# Design review of a nanobody against an EthD domain-containing protein

A proline near the start of a helix stood out in this site, its ring surrounded by side chains from the nanobody's CDR1, CDR2 and framework. The target was an EthD domain-containing protein from Actinomycetes. Nothing was measured experimentally: all structures and binding effects were computational predictions.

Target sequence: MTNAIMVVKTNPVGGREDEFNAWYSGQHVPEILRVPGFVGARRYVALDQPVDDGGDAGFRYVAIYEIEGPVPDALAALGAAGIEPSPAMDERTSVAVYTTFPPKP

Starting nanobody: QVQLVESGGGLVQAGGSLRLSCAASGRTFSILQMGWFRQAPGKERDIVAAISWSSGLTYYADSVKGRFTISRDNAKNTVYLQMNSLKPEDTAVYYCNAVYLGSGRGLLRDSWGQGTQVTVSS

Folding the sequences together gives this model.
């Protein structure tokens, strides 16, 4: 089985950071972990203001989710789960999925 | 939103081949993965094959490895499933699926095609 991670970068809406973090850690992470294939999660916060390079820079928060089992099944199940974002989460997000290196056949 | 149009199903004898196509439209720049699932009567929908959109890395269910090949044409936002050495147990409705980053607050969403019947007779 291919092991993978889903890396999600986000920001709170200005002035709503406490609400964002309470929702993210208290509700959002548990909701994702109930989706088949998602087996772990850890959140990180930027130590310094990121330099904006036009790519993934400018996010204060990262959530890293661990995926076990067939990655396509897990992603399709997540897409179908109907999980709603908080209004305290800013509209700009970054989502990327990484598999083990080297990738398994 | 991403919309999907499948084609290429049909009736074929065991040992034969079919090629399925799935064209995506809409917010196609946000697609992370496309793939094929199948559902036989009375059974749950099962993964068949998938391709990671940017990297081209592929996944195959054990039951189809060596017989089926998934490929993509990024310029046409289209994924293909070449099905060779078909067996009666491959009979199912085949559904295209796309996983993409939704608009607004950027959560993952998926879309499904309406399905195309593949029937493999002995």
């Amino acid at each position: 089985m291919t092991n993978a991670i889903m890396v999600v970068k986000t920001n709170p809406v200005g002035g709503r950071e406490d609400e964002f973090n309470a929702w993210y850690s208290g509700q959002h992470v548990p909701e994702i972990l109930r989706v088949p294939g998602f087996v772990g999660a850890r959140r990180y916060v930027a130590l310094d203001q990121p330099v904006d390079d036009g790519g993934d820079a400018g996010f204060r928060y990262v959530a890293i989710y661990e995926i076990e089992g067939p990655v396509p099944d897990a992603l399709a199940a997540l897409g179908a789960a109907g999980i709603e974002p908080s209004p305290a989460m800013d509209e700009r997000t970054s989502v990327a999925v990484y598999t083990t290196f080297p990738p398994k056949p | 939103q991403v919309q999907l149009v499948e084609s290429g199903g049909g009736l074929v004898q065991a040992g034969g081949s079919l090629r399925l196509s799935c064209a995506a439209s809409g917010r196609t720049f946000s697609i992370l993965q496309m793939g094929w699932f199948r559902q036989a009567p009375g059974k749950e929908r099962d993964i068949v094959a998938a391709i990671s959109w940017s990297s081209g890395l592929t996944y195959y269910a054990d039951s189809v490895k060596g017989r089926f090949t998934i490929s993509r044409d990024n310029a046409k936002n289209t994924v293909y499933l070449q099905m060779n050495s078909l067996k009666p147990e491959d009979t199912a409705v085949y559904y295209c699926n796309a996983v993409y980053l939704g608009s607004g607050r950027g959560l993952l969403r998926d879309s499904w095609g309406q399905g195309t019947q593949v029937t493999v007779s002995s």

Numbering ran sequentially along each chain rather than by an antibody scheme. The proline, target P72, lay against binder Q33, I47, A50 and Y59. CDR3 covered the rest of the helix, the loop from target I83 to E91, and target V95 on a strand.

Candidate 1. G56→D/D110→S changed a CDR2 glycine with no stable target contact and a CDR3 aspartate resting on target G79 and A80. When these edits were made, predicted binding went up, and both were carried forward. S110 kept the packing and added hydrogen bonds to the backbone of target A76 and G79, while D56 stayed off the target. A small, neutral hydroxyl probably suited the carbonyls at the helix end better than a negative charge, although neither edit was tested alone.

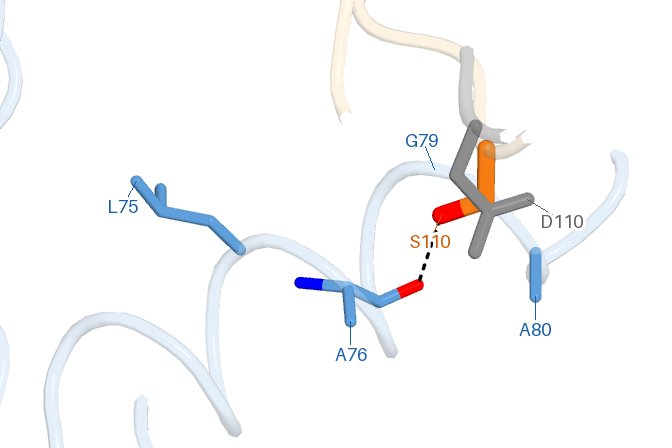
D110→S beside target A76, G79 and A80, with the old side chain gray, the new one orange and target residues blue. In every panel, a dashed line is a polar contact in that particular model; the text goes by what most predictions agree on, which may be fewer bonds.

Candidate 2. T58→L/L108→V altered a CDR2 threonine outside the interface and a CDR3 leucine bridging target L78 and V95. For this variant, predicted affinity fell relative to the running best. L58 found no partner, and V108 held L78 but lost V95. Valine, one carbon shorter, was probably unable to span the hydrophobic gap between helix and strand.

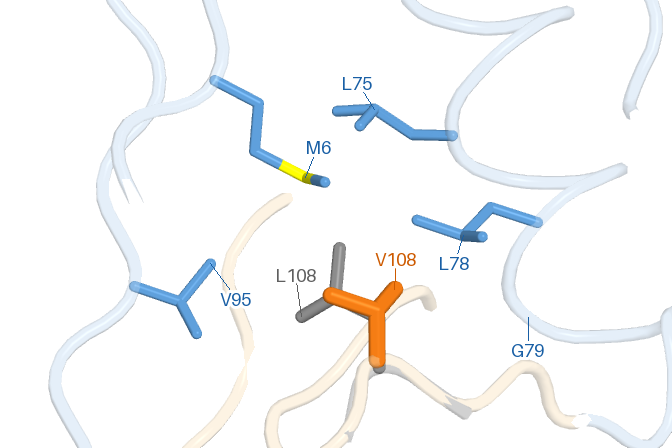
L108→V among target M6, L75, L78 and V95.

Candidate 3. R109→S/S110→N replaced two CDR3 neighbors. R109 had hydrogen-bonded to the backbone of target I83 and formed a salt bridge with E84, while S110 held the helix end. With these edits, the binder was predicted to rank far below the running best. S109 only grazed target G79, N110 kept the bond to A76 but not to G79, and binder R105 lost its bonds to target S86 and P87. The disruption seemed to spread along CDR3's polar network.

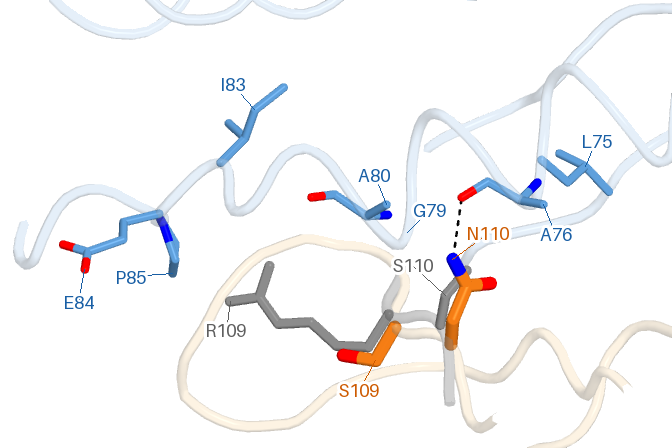
R109→S/S110→N near target A76, G79, I83 and E84.

Candidate 4. L32→M/Y59→T involved a CDR1 leucine that by then only brushed target V95 and a CDR2 tyrosine covering target P70 and P72. In the model, the binder appeared to bind less tightly. M32 remained marginal, T59 lost P70, and binder Q33 and F37 lost their packing on target L75 and A76, respectively. Threonine probably could not replace a broad ring lying against the prolines.

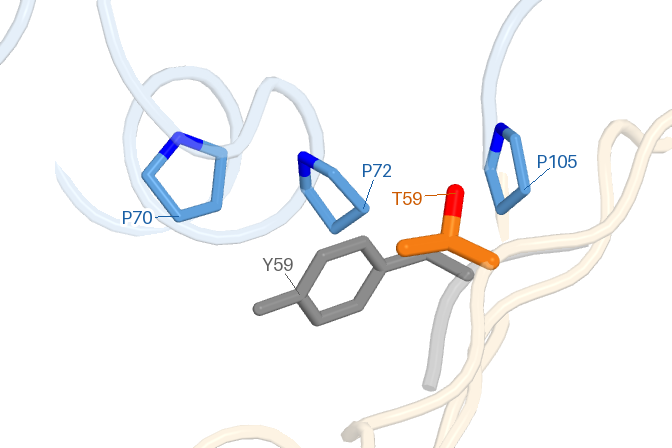
Y59→T beside target P70, P72 and P105.

Candidate 5. A50→Y enlarged a CDR2 alanine that sat directly against target P72. On this edit, the prediction was much looser binding. Y50 still touched P72 and gained nothing else, so the contacts did not explain the drop. One possibility was that a space suited to a methyl group could take a ring only with strain.

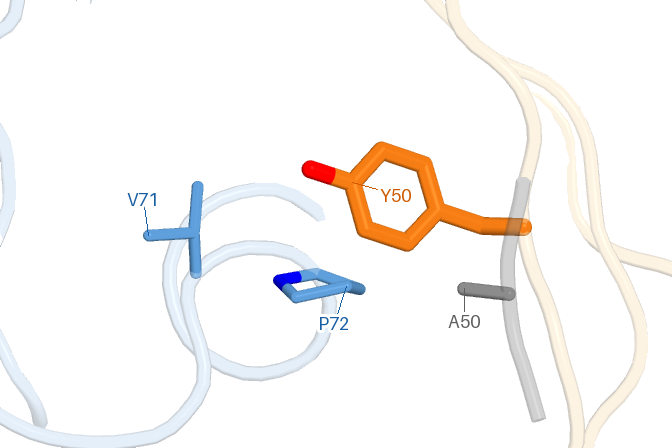
A50→Y beside target V71 and P72.

Candidate 6. V99→A/L101→F changed a CDR3 valine lying on target L75 and A76 and a CDR3 leucine touching target V95. So edited, the binder was expected to bind less readily. A99 lost A76, and F101 reached nothing beyond V95. Binder L108 traded target V95 for L75, while binder Q33 and R105 each lost a hydrogen bond to the target backbone. Less bulk at one spot and more at another may have shifted the fit on the helix.

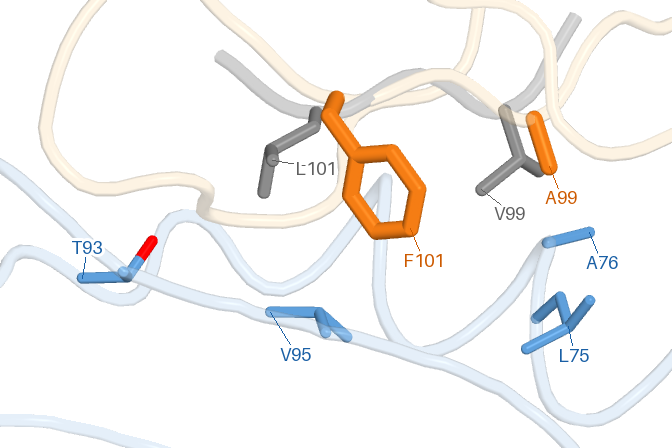
V99→A/L101→F near target L75, A76, T93 and V95.

Candidate 7. Y59→F/S110→W removed the hydroxyl from the tyrosine over target P70 and P72 and replaced the serine bonded to target A76 and G79. Once these edits were made, predicted binding went down sharply. No reliable bound arrangement emerged, so new contacts could not be read. An indole crowding the helix end seemed the likelier cause, but a role for the tyrosine hydroxyl was not excluded.

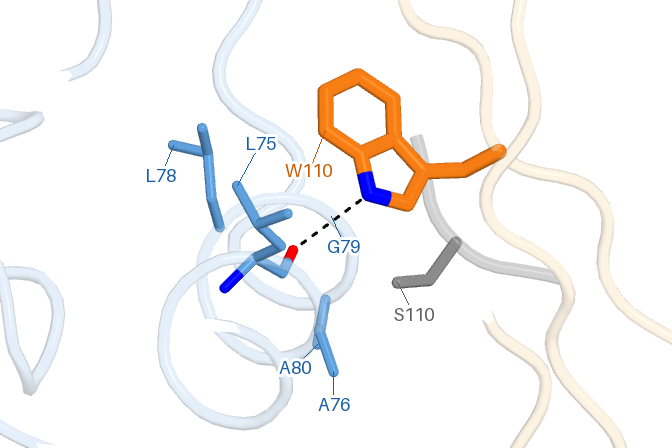
S110→W with target A76, L78, G79 and A80.

Candidate 8. N97→G/L107→T edited CDR3 at an asparagine that skimmed target A76 and a leucine nested among target H28, I83, E84 and P85. The variant's computed affinity fell far below that of the running best. G97 made no lasting contact, T107 retained only P85, and binder G106 lost its backbone hydrogen bond to target T93. Threonine was probably too short and polar for the pocket, and glycine may also have loosened the base of the loop.

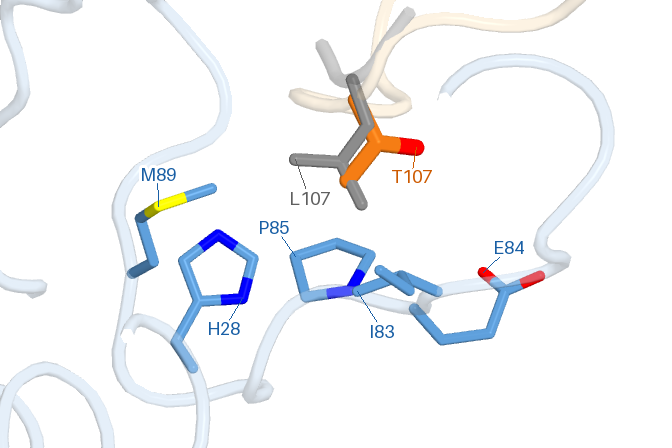
L107→T among target H28, I83, E84 and P85.

Candidate 9. L107→K/L108→E put charges in place of the leucine in the pocket by target I83 and the leucine spanning target L78 and V95. With this pair, the predicted ranking lay far below the running best. Modelling gave no trustworthy placement of the binder. Burying charged groups against these largely nonpolar patches would probably have cost too much in lost hydration.

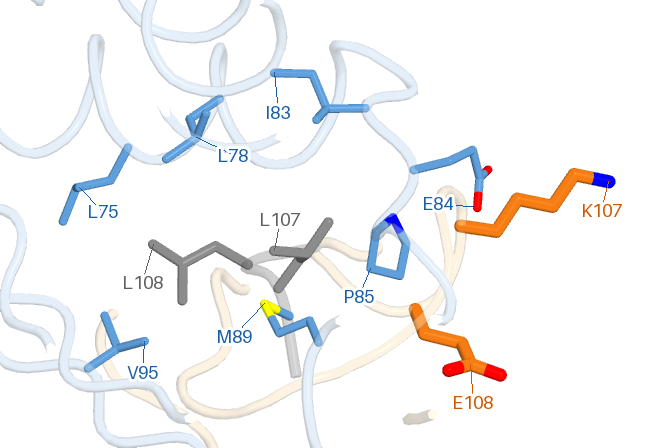
L107→K/L108→E laid onto the earlier design's pose, near target L78, I83, P85 and V95.

Candidate 10. L57→I/T58→S changed a CDR2 leucine touching target P103 and the adjacent threonine, which had no regular partner. The modelled binder appeared to bind about as tightly, and the edits were not kept. I57 still met P103 and S58 stayed clear, although binder G106 lost its bond to target T93. This edge of the site seemed to accept either aliphatic shape.

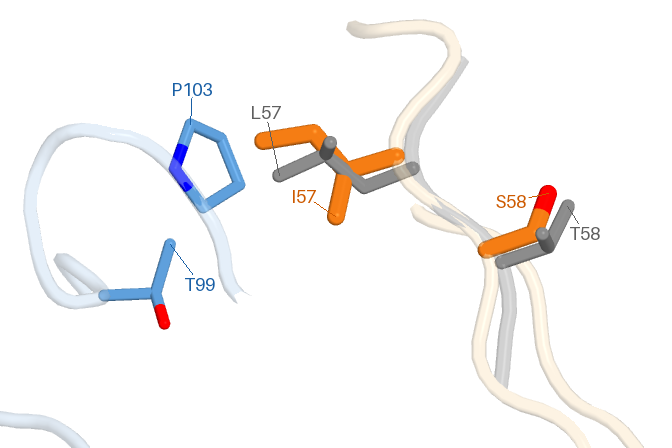
L57→I/T58→S near target T99 and P103.

Candidate 11. S52→F placed an aromatic ring at a CDR2 position that had made no consistent contact with the target. As for binding, the prediction was tighter, and this candidate became the running best. F52 lay against target V71 and P72. It probably buried nonpolar surface at the start of the helix that serine could not reach. Unlike binder position 50, which already touched the proline, this position apparently had room to fill.

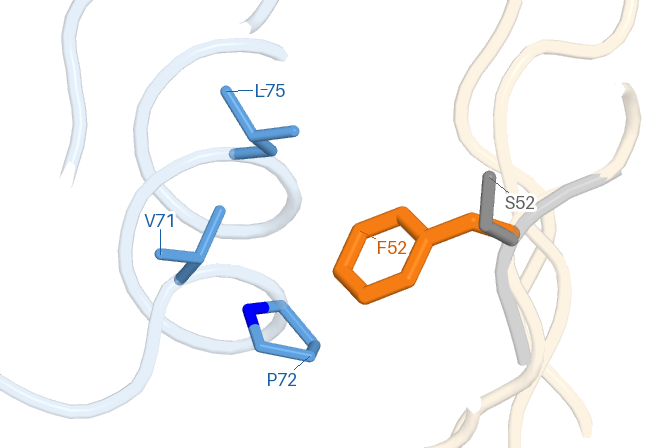
S52→F beside target V71, P72 and L75.

Candidate 12. Y59→V/L108→Y exchanged the tyrosine on target P70 and P72 and the leucine on target L78 and V95. Carrying these edits, the binder was predicted to bind less readily. V59 lost P70, while Y108 gave up L78 and touched target M6, L75, V95 and V97. Binder R105 came away from target P87, and binder L107 from target H28. The larger ring may have displaced its CDR3 neighbors, though the loss at binder position 59 could also have accounted for the result.

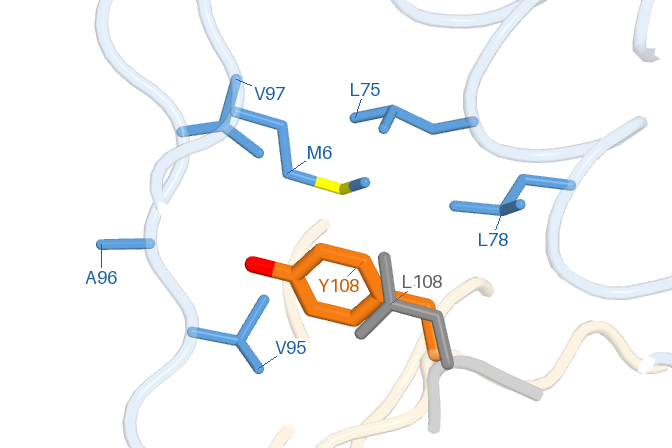
L108→Y among target M6, L75, L78, V95 and V97.

Candidate 13. F29→S/G102→S introduced serines in CDR1 and CDR3, at positions with no persistent target contact. When both were made, predicted binding went up, and the pair was carried forward. Neither serine engaged the target, and binder I47 lost its packing on target P72, so the contacts offered no explanation. An indirect effect on loop shape was possible.

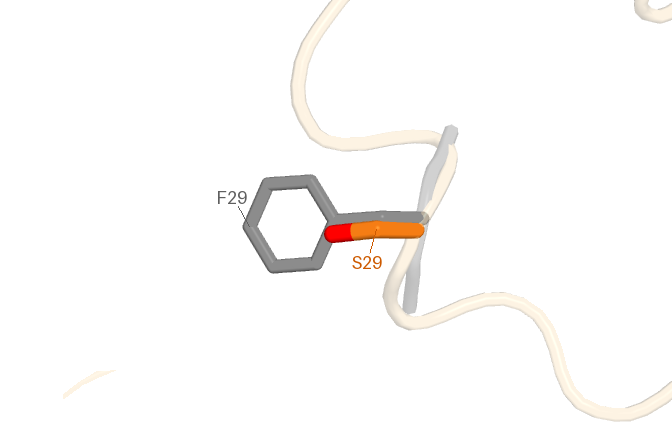
F29→S, with no target residue close enough to be drawn.

Candidate 14. V99→A/L107→N trimmed the valine on target L75 and A76 and swapped the leucine among target H28, I83, E84 and P85 for an amide. For this variant, predicted affinity fell relative to the running best. A99 scarcely reached L75, N107 kept only P85, and binder R109 lost its hydrogen bond to target I83. Asparagine's failure to fill the leucine's role suggested that the pocket wanted a nonpolar occupant, although alanine may have shared the blame.

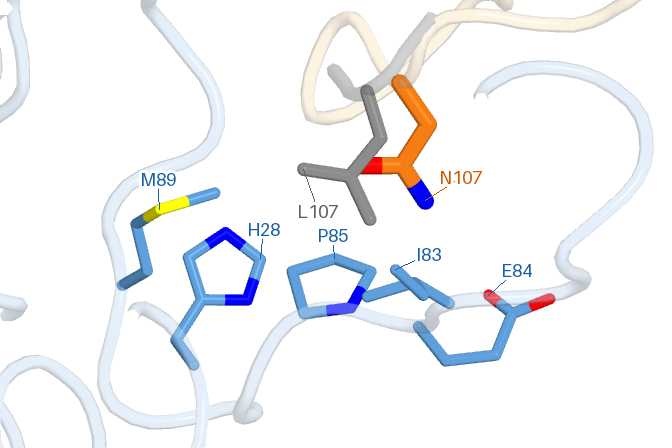
L107→N among target H28, I83, E84 and P85.

Candidate 15. L57→K/N97→L replaced the CDR2 leucine against target P103 and the CDR3 asparagine at the fringe of target A76. With these edits, the binder was expected to rank below the running best. K57 kept only a glancing contact with P103, whereas L97 settled onto A76 and binder L32 onto target V95. The added packing apparently did not offset either the weaker proline contact or the loss of asparagine's polar group.

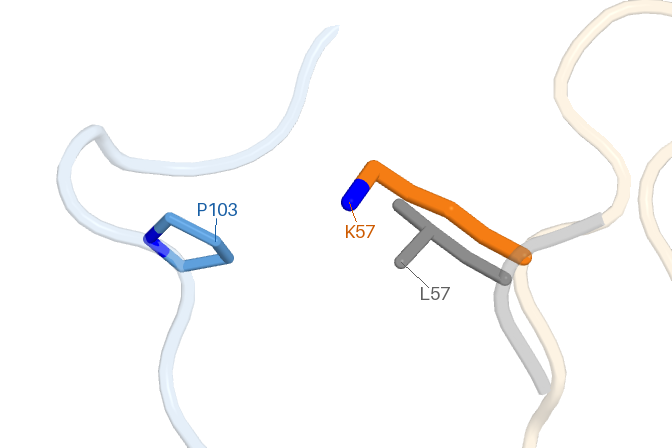
L57→K beside target P103.

Candidate 16. V99→F/R109→H changed the valine on target L75 and A76 and the arginine that held target I83 and E84. In the prediction, the binder appeared to bind much less tightly. F99 touched target L75, L78 and G79, but H109 made neither the hydrogen bond nor the salt bridge. Binder Q33 also lost its bond to target P72 and its packing on L75. Histidine probably lacked arginine's reach and dependable charge, and phenylalanine may have crowded Q33.

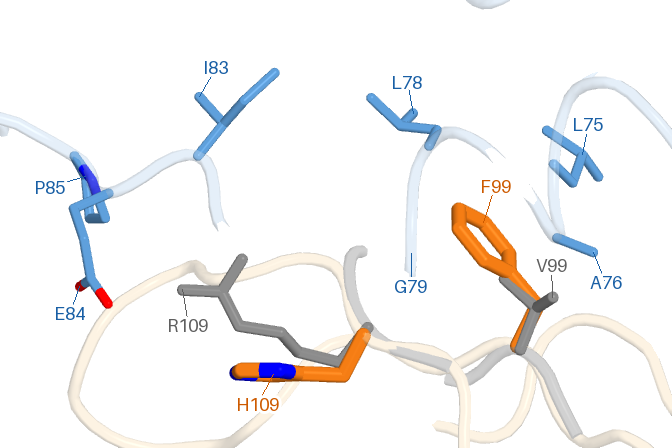
V99→F/R109→H near target L75, L78, G79, I83 and E84.

Candidate 17. Y59→Q/S110→N put amides in place of the tyrosine over target P70 and P72 and the serine at target A76, G79 and A80. For this pair, the computed result was looser binding. Q59 lost P70, as threonine and valine had, and N110 again lost the G79 hydrogen bond and the A80 contact. The repeated patterns suggested that the prolines suited a broad ring and the helix end a very small side chain.

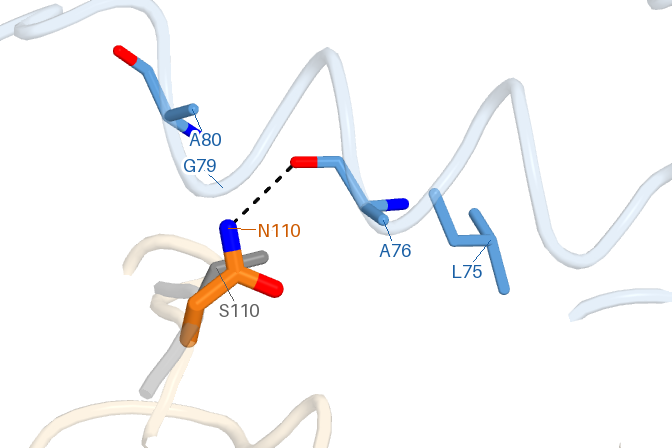
S110→N beside target A76, G79 and A80.

Candidate 18. N97→L/G106→W altered the asparagine bordering target A76 and a CDR3 glycine whose backbone hydrogen-bonded to target T93. So modified, the binder was predicted to bind far less readily. L97 met A76, and W106 kept the T93 bond while contacting target V8, H28, I32, T93 and V95. However, binder L107 lost target H28 and I83, and binder R105 lost its packing on target P87. Tryptophan probably won its contacts by displacing the neighboring leucine.

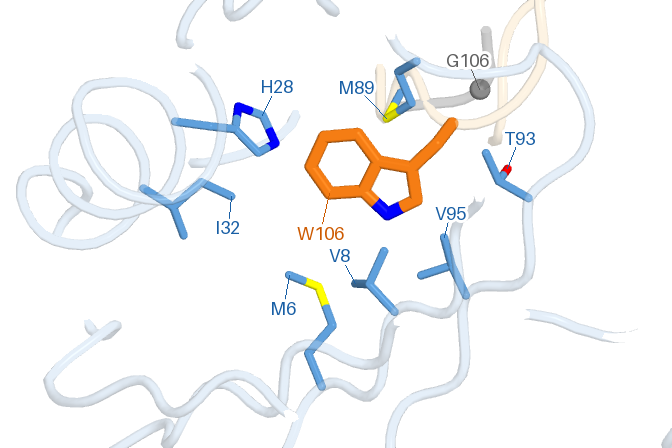
G106→W among target V8, H28, I32, T93 and V95.

The best design overall was candidate 13, which carried F29→S/S52→F/G56→D/G102→S/D110→S. It was predicted to bind far better than the starting nanobody, and its interface was modelled with confidence.

Final sequence: QVQLVESGGGLVQAGGSLRLSCAASGRTSSILQMGWFRQAPGKERDIVAAIFWSSDLTYYADSVKGRFTISRDNAKNTVYLQMNSLKPEDTAVYYCNAVYLSSGRGLLRSSWGQGTQVTVSS

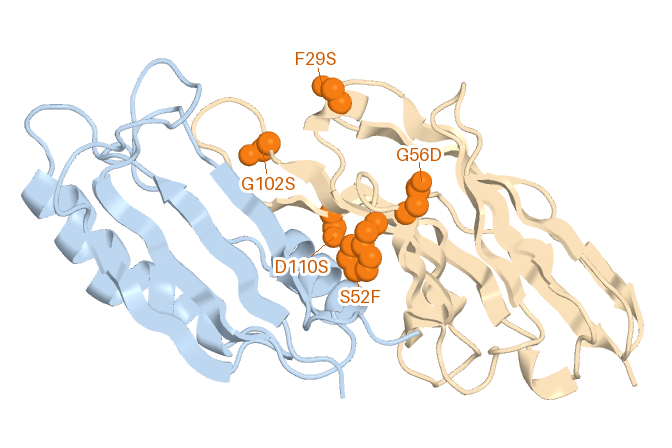
The whole final complex, with the target pale blue, the binder pale orange and the side chains that differ from the start as orange spheres.

The predictions favored a binder that held both ends of the target helix and the loop beyond it, though paired edits left most single-position preferences as inferences. Around target P70 to P72, they favored a small A50, an aromatic F52 and a broad Y59 on the binder, with Q33 bonding to the target backbone and an aliphatic residue at 57 against target P103. In CDR3, they favored a mid-sized V99, a glycine at 106 and leucines at 107 and 108 for the nonpolar patches. Binder R105 and R109 supplied long side chains to the target loop, R109 pairing with target E84, and a small, polar S110 fitted the helix end.

The predictions disfavored designs with large rings at binder positions 50, 106 or 110, polar or charged replacements for the paired leucines, or shorter residues at 59 and 109. Extra contacts were no advantage where they displaced existing ones, and the favored place for added bulk was the open space beside target V71 and P72.